# Shaping a nanobody against the UPF0102 protein CCAX7_44620

The only tryptophan in CCAX7_44620, a UPF0102 protein from Armatimonadota, sits on a strand at the site this nanobody addresses. Another strand and neighbouring helices supply most of the remaining surface. All structures and outcomes described here come from computation, and none has been measured in the laboratory.

Target: MEINRKAVGDAGEADTIAYLESHGYRMVDANVRPFHDMRRGEIDLIGWHGEYLVFIEVKTRRARSASSSLTPAEAVNAPKRRQLLALAEAYLSLHQLDDIPCRFDVVEVIRRRDGSAQITIIPNAFTGDDA

Starting nanobody: QVQLVESGGGLVQAGGSLRLSCAASGSLSGLYRMGWYRQAPGKQRELVAAIFVSGFINYADSVKGRFTLSRDNAKNTVYLQMNSLKPEDTAVYYCNVIRRRSYWGQGTQVTVSS

Modelled complex:
């Protein structure tokens, strides 16, 4: 089991934040654990886009086999979707944000051999109604 | 409305230190991020450091290990401790608050002489 915990991972997150901000997002939070329990998961990034508070999952892949962009279903499976919904609900409660339109986006980061990255935003990747 | 007051800029020799502060006043509730950007003559404004709601701090690579961002939530104030300053750090430094909208201070000049 490999764990990505090197400075490259940090640089990848900083690049992702910059990319989102260049595309009209206003990033306000990162690496959030609303339950204060690592086993219950975390939200990678949170920001505003238009009127929406957006909860963002970051997916990193290698370029060798990246022949097409992720579909929403490929980006987040059903157990992960349920986890992200619970995390978002906890976050909204913690910050007393009951009447704010929200959505879930996925950001795909495709890393190349030269250390560069291609970043793709998949807006509205799933809703609370997706089974 | 949010008003931002920067202080602490000035002239310093290379290798020296400065501490910038930015106090935010006005209606500051909900989710917001605070930090610093800088702009040197002829260059685009760039991120220096920002502290997120959770306490995560995003630093520009060029300042990692030399600059430290901290926050006093009771005063809605952020501090940028700048150590080991280089002539390349010469710029106008802007305080920034991001909520649903972005707010900017008027800027404070930092000049690092060799």
């Amino acid at each position: 089991m490999e764990i990505n915990r090197k400075a490259v991972g940090d640089a990848g997150e900083a690049d992702t934040i910059a990319y989102l901000e260049s595309h009209g997002y206003r990033m306000v939070d990162a690496n959030v654990r609303p339950f204060h329990d690592m086993r219950r998961g975390e939200i990678d990034l949170i920001g505003w886009h238009g009127e929406y508070l957006v909860f963002i999952e970051v997916k990193t892949r290698r370029a060798r086999s990246a022949s097409s962009s992720l579909t929403p279903a490929e980006a987040v499976n059903a157990p992960k979707r349920r986890q992200l919904l619970a995390l978002a609900e906890a976050y909204l409660s913690l910050h007393q944000l009951d009447d704010i339109p929200c959505r879930f986006d996925v950001v795909e980061v495709i890393r190349r051999r030269d250390g560069s990255a291609q970043i793709t935003i998949i807006p509205n990747a799933f809703t609370g109604d997706d089974a | 409305q949010v008003q931002l007051v920067e202080s602490g800029g000035g002239l310093v020799q290379a290798g020296g230190s400065l501490r910038l502060s930015c106090a935010a006043s006005g209606s500051l509730s909900g989710l917001y991020r605070m930090g610093w950007y800088r702009q040197a003559p002829g260059k685009q404004r760039e991120l220096v450091a920002a502290i997120f709601v959770s306490g995560f701090i995003n630093y520009a690579d060029s300042v990692k290990g030399r600059f430290t961002l901290s926050r006093d939530n009771a005063k809605n104030t952020v501090y940028l401790q700048m150590n080991s300053l280089k002539p390349e750090d010469t710029a106008v430094y802007y305080c920034n608050v991001i909520r649903r909208r972005s707010y900017w201070g008027q800027g404070t000049q930092v000049t690092v002489s060799s």

Residues are numbered sequentially along each chain, without an antibody numbering scheme. In the starting model, the binder's CDR2 lies along target residues Met27 to Ala30. From CDR1, Leu31 rests against target Val28, Leu53, Tyr91, His95 and Leu97, while Arg33 pairs with target Glu21. CDR3 reaches target Arg26 and Trp48. Each candidate is made from the running best and compared with it, and every swap is in the binder.

## Isoleucine 98 to arginine

Ile98 in CDR3 packs against target Arg26. With arginine here, predicted binding is far weaker, and the starting design remains the running best. No reliable pose emerges, so contacts cannot be compared. Repulsion between neighbouring positive side chains is a plausible cause.

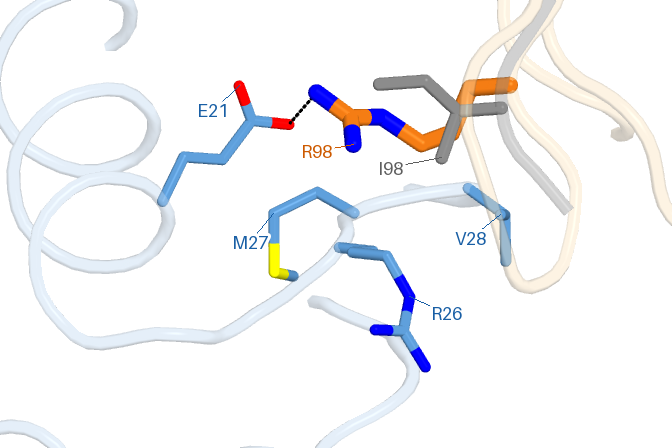
Isoleucine 98 to arginine near target Glu21, Arg26, Met27 and Val28, with the old side chain gray, the new one orange and target residues blue. Here and below, any dashes link polar atoms that lie close in one sampled model; the text follows the consensus of the predictions, so the two can differ.

## Phenylalanine 52 to tryptophan

The ring of Phe52 in CDR2 lies against target Ile17, Met27, Val28 and Asp29. Computed binding goes down sharply, and the swap is dropped. Tryptophan meets the same residues, but binder Ser54 and Phe56 lose their contacts with target Ala30, and binder Leu31 trades target Val28 for Trp48. The larger ring probably displaces the surrounding loops.

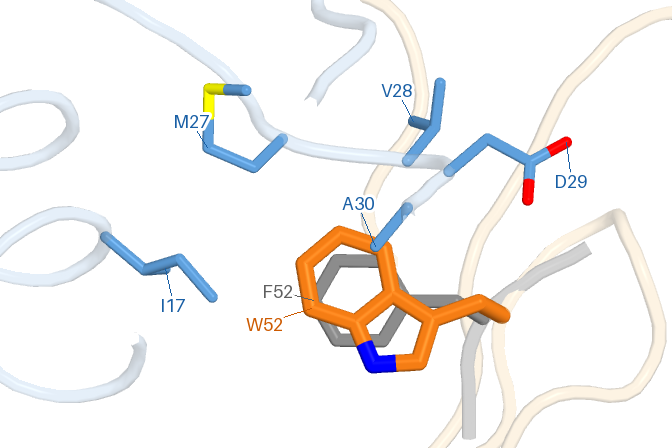
Phenylalanine 52 to tryptophan beside target Ile17 and Met27 to Ala30.

## Arginine 99 to methionine

Arg99 in CDR3 only grazes target Arg26 and Trp48. Predicted affinity is higher, making this candidate the running best. Methionine is just as peripheral, and binder Leu31 loses its contact with target Val28, so the contacts do not explain the gain. Removing positive charge near target Arg26 may help.

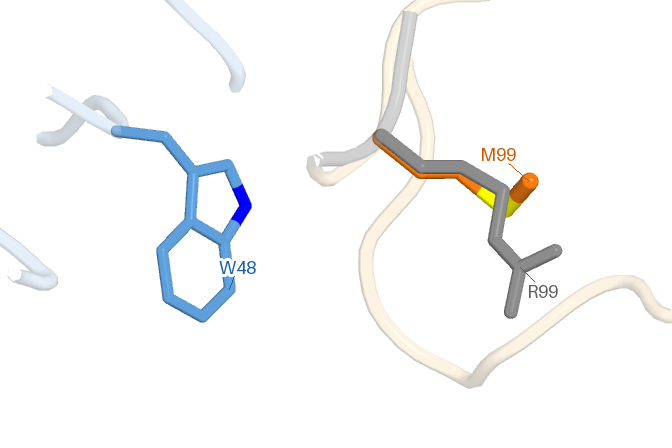
Arginine 99 to methionine near target Trp48.

## Phenylalanine 52 to glycine

This swap removes the side chain that covers target Ile17 and Met27 to Asp29. Predicted binding is greatly reduced, and Phe52 stays. The model cannot place the binder with confidence. Glycine presumably leaves a hydrophobic gap and makes CDR2 more flexible.

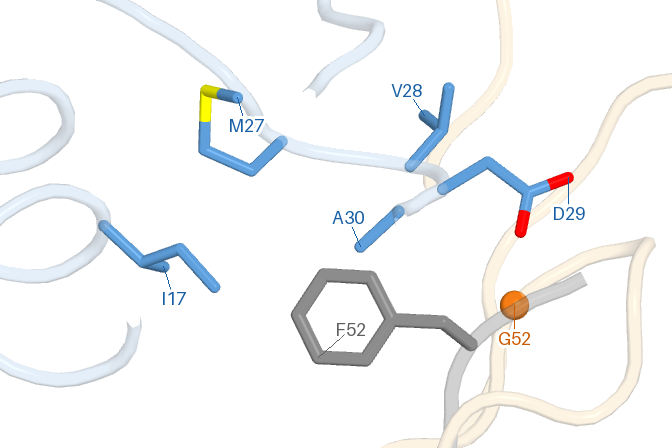
Phenylalanine 52 to glycine beside target Ile17 and Met27 to Ala30.

## Serine 102 to aspartate

Ser102 in CDR3 makes only marginal contact with target Arg26. Computed binding goes up, and Asp102 joins Met99 in the running best. No salt bridge appears, and the contact remains slight. A longer-range attraction between the carboxylate and target Arg26 could account for the result.

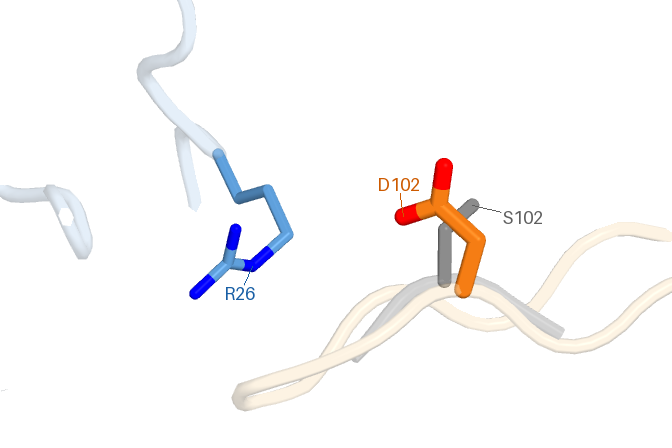
Serine 102 to aspartate near target Arg26.

## Valine 53 to asparagine, phenylalanine 56 to serine and asparagine 58 to valine

All three positions are in CDR2. Val53 forms a backbone-to-backbone hydrogen bond with target Val28 and packs on Val28 and Asp29. Phe56 now touches target Glu13 and Ala30, while Asn58 scarcely reaches target Ala14 and Ile17. Predicted binding is stronger, and all three swaps enter the running best.

Asn53 keeps the backbone bond and adds a hydrogen bond to target Asp29. Ser56 still touches target Ala30, Val58 settles on the helix at target Glu13, Ala14 and Ile17, and binder Asp61 reaches target Ala11. An amide suits a carboxylate, and valine suits a partly hydrophobic helix face, but this candidate cannot apportion the credit.

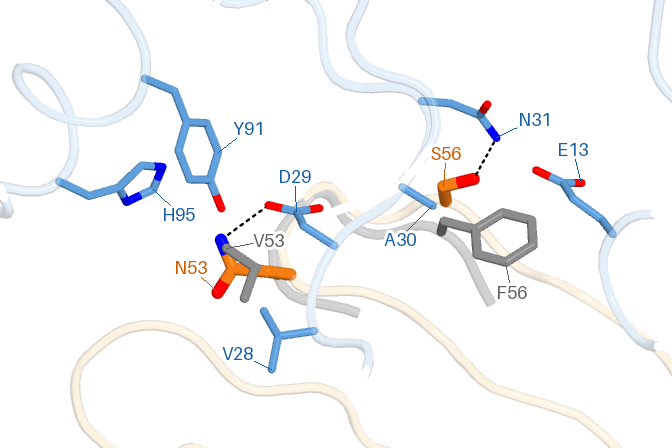
Valine 53 to asparagine and phenylalanine 56 to serine, with target Glu13, Val28 to Asn31, Tyr91 and His95.

## Tyrosine 32 to methionine, phenylalanine 52 to proline and serine 54 to arginine

Tyr32 in CDR1 brushes target Val28, and Phe52 now covers target Ile17 and Met27 to Ala30. Ser54 hydrogen-bonds to target Asp29 through both backbone and side chain, and also to the backbone of Ala30. Predicted affinity is much lower, so none of these swaps is kept.

Met32 stays peripheral, and Pro52 touches only target Asp29. Arg54 keeps the backbone bond to Asp29 and reaches target Val32, but loses serine's other bonds. Binder Ser56 also leaves target Ala30. Lost packing and lost hydrogen bonds could both contribute.

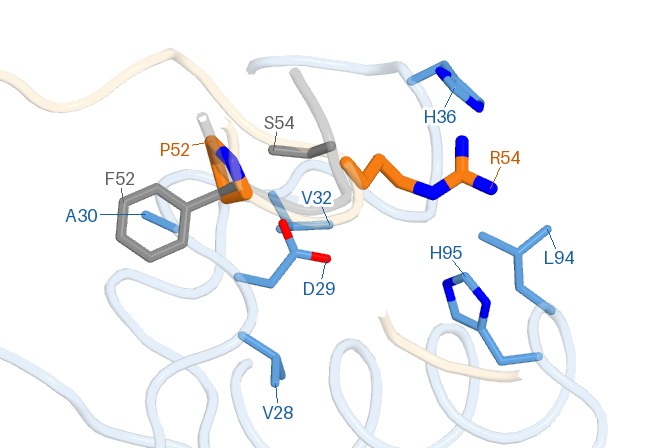
Phenylalanine 52 to proline and serine 54 to arginine, with target Val28 to Ala30, Val32, His36, Leu94 and His95.

## Phenylalanine 52 to tyrosine

Tyrosine adds a hydroxyl to the ring lying on target Ile17 and Met27 to Ala30. Predicted binding is weaker, and the running best stands. The ring keeps its partners, yet binder Arg33 and Ser54 lose their bonds to the backbone of target Met27 and Ala30, respectively, and binder Asp61 leaves target Ala11. As with tryptophan, extra bulk seems to disturb the neighbours.

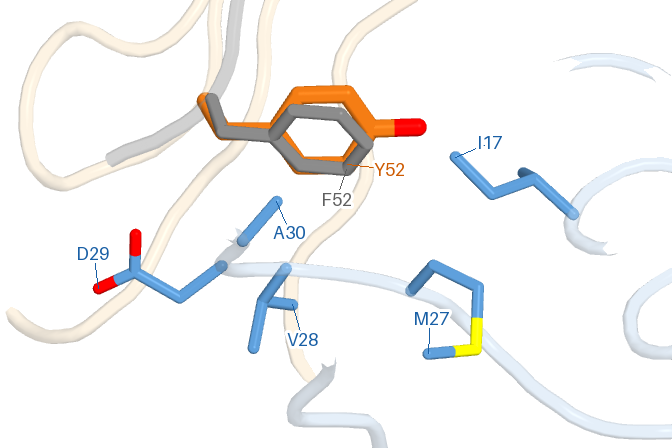
Phenylalanine 52 to tyrosine beside target Ile17 and Met27 to Ala30.

## Tyrosine 32 to phenylalanine

Tyr32 lies at the fringe of the interface, near target Val28. Predicted binding is essentially unchanged, and tyrosine is retained. Phenylalanine is equally remote, suggesting that the hydroxyl contributes little. The contact between binder Asp61 and target Ala11 disappears without evident cost.

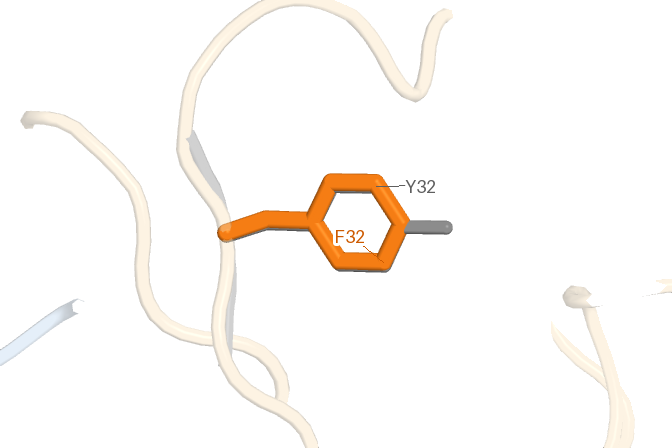
Tyrosine 32 to phenylalanine, with no target residue close enough to be drawn.

## Arginine 101 to asparagine

Arg101 in CDR3 has only a glancing contact with target Arg26. Computed binding holds about level, leaving the running best in place. Asparagine also hardly reaches the target, and binder Asp61 again leaves target Ala11. Removing positive charge evidently does not help everywhere in this loop.

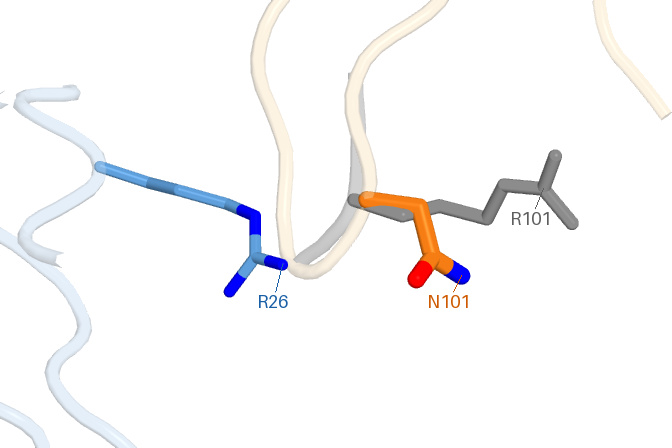
Arginine 101 to asparagine near target Arg26.

## Phenylalanine 52 to methionine

A flexible hydrophobic chain replaces the ring on target Ile17 and Met27 to Ala30. Predicted affinity is about the same, and the swap is not adopted. Methionine touches only target Val28 to Ala30, and binder Ser54 and Ser56 lose their contacts with Ala30. The contacts do not explain this tolerance, though methionine may fill enough space without crowding it.

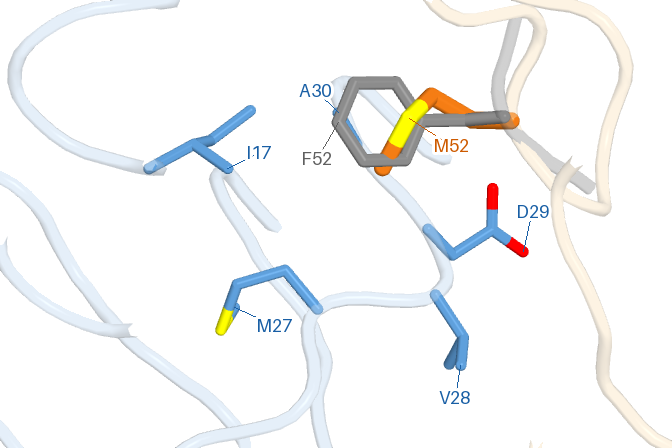
Phenylalanine 52 to methionine beside target Ile17 and Met27 to Ala30.

## Phenylalanine 52 to leucine, tyrosine 59 to leucine and arginine 100 to glycine

Phe52 spans target Ile17 and Met27 to Ala30, while Tyr59 in CDR2 skims target Ala14. Arg100 in CDR3 packs on target Trp48, and its backbone hydrogen-bonds to target Arg26. Computed binding goes down steeply, and the candidate is set aside.

Leu52 touches only target Val28 to Ala30, Leu59 stays marginal, and Gly100 keeps the backbone bond but leaves target Trp48 uncovered. Binder Ile98 gains target Val28, while Leu31 loses target His95 and both Ser54 and Ser56 lose target Ala30. Met52 tolerated similar CDR2 losses, so uncovering the tryptophan is a suspect, although no swap is isolated.

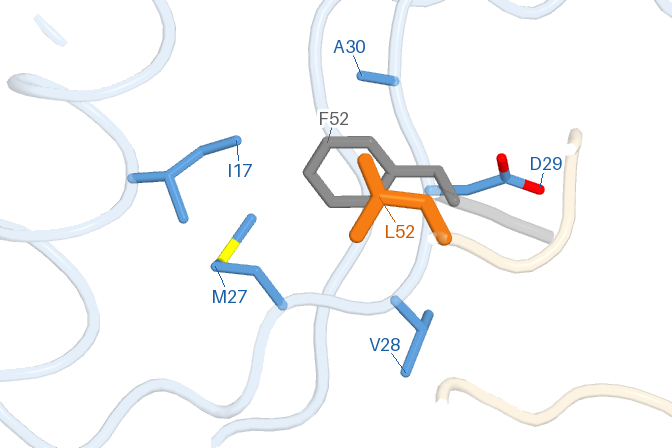
Phenylalanine 52 to leucine beside target Ile17 and Met27 to Ala30.

## Serine 56 to threonine

Ser56 rests against target Ala30. There is little change in predicted binding, so serine stays. Threonine adds a hydrogen bond to the backbone of Ala30 and touches target Asn31, while binder Asp61 leaves target Ala11. The new bond may merely replace one with water.

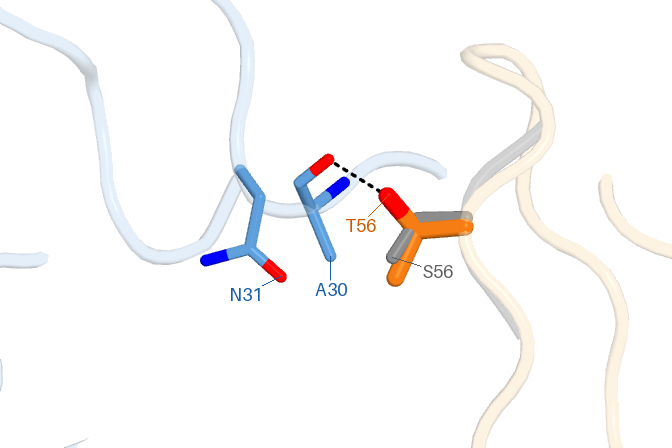
Serine 56 to threonine beside target Ala30 and Asn31.

## Phenylalanine 52 to isoleucine, serine 54 to lysine and valine 58 to isoleucine

These CDR2 swaps alter the ring on target Ile17 and Met27 to Ala30, the serine bonded to target Asp29 and Ala30, and the valine on target Glu13, Ala14 and Ile17. Predicted binding is far weaker, and all three are discarded.

Ile52 keeps only target Val28 and Asp29, Lys54 loses serine's hydrogen bonds, and Ile58 keeps only target Ile17. Binder Ser56 and Asp61 also lose contact. New contacts from binder Ile98 to target Val28 and from Met99 to target Trp48 apparently cannot offset a loosened CDR2. Although opposite in charge, Lys54 hardly reaches target Asp29.

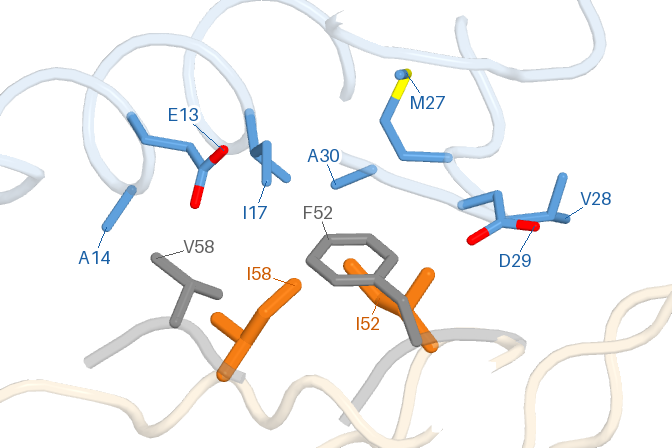
Phenylalanine 52 to isoleucine and valine 58 to isoleucine, with target Glu13, Ala14, Ile17 and Met27 to Ala30.

## Arginine 100 to lysine

Arg100 lies on target Trp48 and bonds through its backbone to target Arg26. Predicted affinity barely moves, and arginine is retained. Lysine loses the hydrogen bond but still packs on the tryptophan. A long, positively charged chain suits an aromatic ring, and that contact may matter more than the bond.

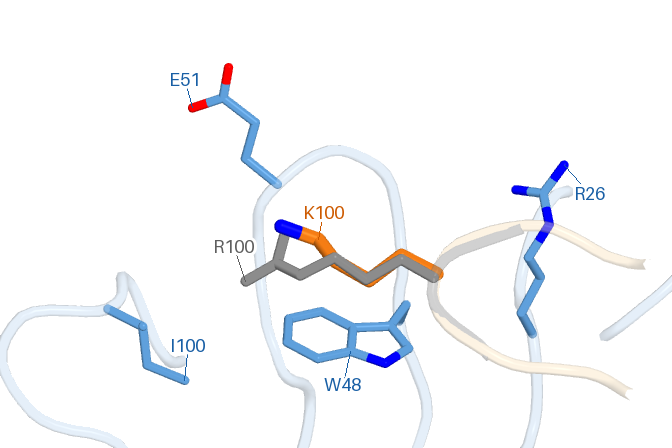
Arginine 100 to lysine among target Arg26, Trp48, Glu51 and Ile100.

## Arginine 101 to tyrosine

Arg101 sits at the edge of the site, just reaching target Arg26. The candidate leaves predicted binding about unchanged and is not carried forward. Tyrosine finds no new partner. Together with the asparagine result, this suggests that the position contributes little to the interface.

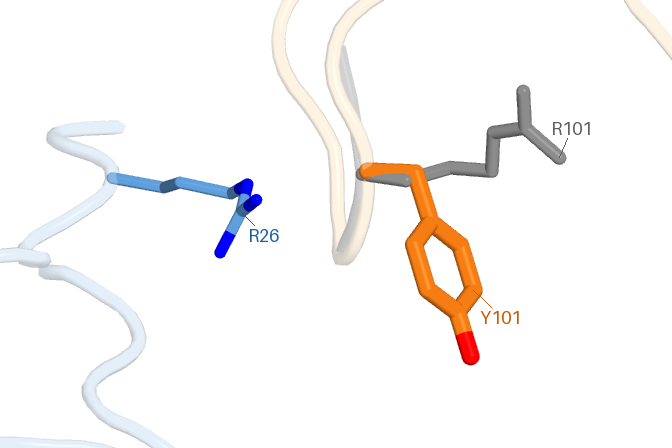
Arginine 101 to tyrosine near target Arg26.

## Arginine 33 to leucine

Arg33 in CDR1 forms a salt bridge with target Glu21, hydrogen-bonds to the backbone of Met27 and packs on Val28. Predicted binding is reduced, so Arg33 stays. Leucine only grazes target Met27 and Val28, and it can replace neither polar interaction. That loss probably outweighs a new bond from binder Arg100 to the backbone of target Glu51.

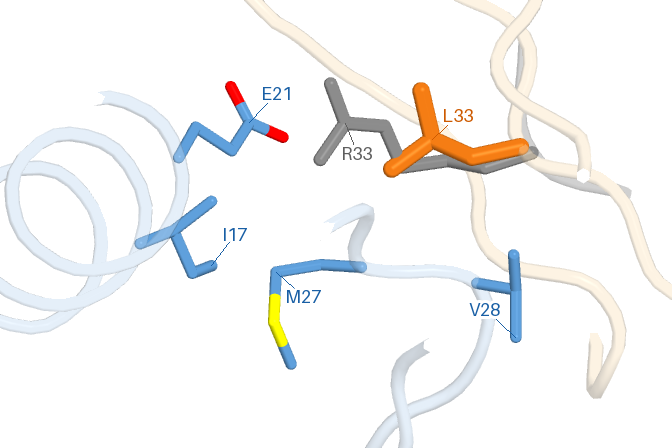
Arginine 33 to leucine near target Ile17, Glu21, Met27 and Val28.

## Asparagine 53 to valine

This swap restores the starting residue where Asn53 bonds to the backbone of target Val28 and to Asp29. Predicted affinity is lower, and asparagine remains. Valine keeps the backbone pairing but loses the hydrogen bond to Asp29. Binder Arg33 also leaves target Val28, and Ser56 leaves target Ala30. Tested alone, Asn53 contributes in this background, probably through its amide.

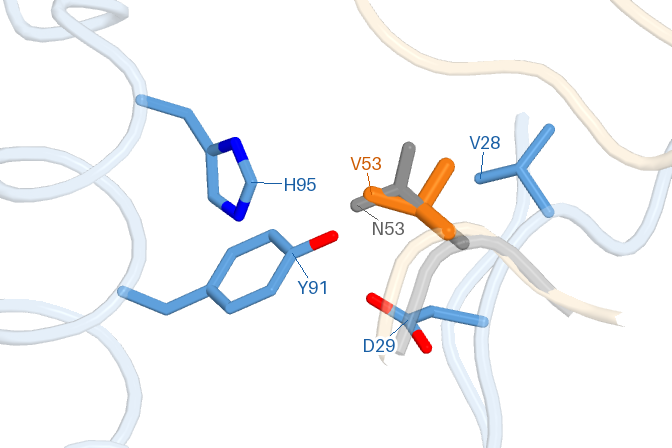
Asparagine 53 to valine near target Val28, Asp29, Tyr91 and His95.

## The resulting design

The best design overall carries Asn53, Ser56, Val58, Met99 and Asp102. Its predicted binding is far stronger than that of the starting nanobody, and its interface is modelled with confidence.

Final nanobody: QVQLVESGGGLVQAGGSLRLSCAASGSLSGLYRMGWYRQAPGKQRELVAAIFNSGSIVYADSVKGRFTLSRDNAKNTVYLQMNSLKPEDTAVYYCNVIMRRDYWGQGTQVTVSS

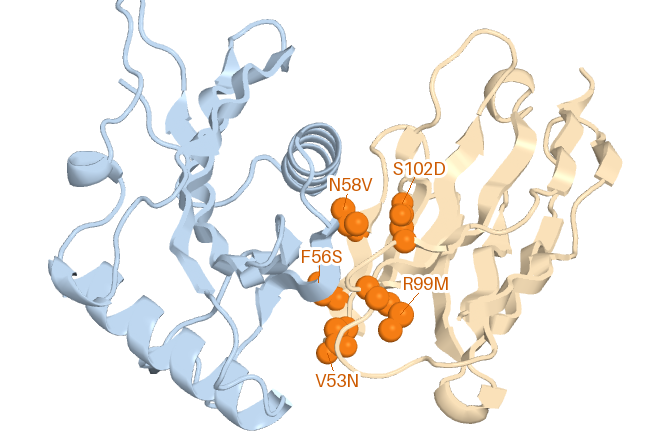
The final complex, with the target pale blue, the binder pale orange and side chains that differ from the start shown as orange spheres.

## What the target wants from a binder

The predictions favor a CDR2 fitted closely to the target strand from Met27 to Ala30. Binder position 52 does best with phenylalanine or methionine, and position 53 with asparagine bonding to target Asp29. Serine at 54, serine or threonine at 56, and valine at 58 against the helix complete the favored loop, though Ser54 and Val58 are never tested alone.

In CDR1, the models favor arginine at 33, facing target Glu21. Binder Leu31 packs on a largely hydrophobic patch and framework Tyr37 hydrogen-bonds to target Glu21, but neither is varied. In CDR3, the favored pattern is isoleucine at 98, methionine at 99 and aspartate at 102 around target Arg26, with arginine or lysine at 100 on target Trp48. Binder positions 32 and 101 tolerate the single swaps tried.

The predictions argue against arginine at 98, leucine at 33, valine at 53, and glycine or a ring larger than phenylalanine's at 52. Proline, leucine or isoleucine at 52, long basic residues at 54 and glycine at 100 also warrant caution, although they appear only in combinations whose individual effects remain unknown.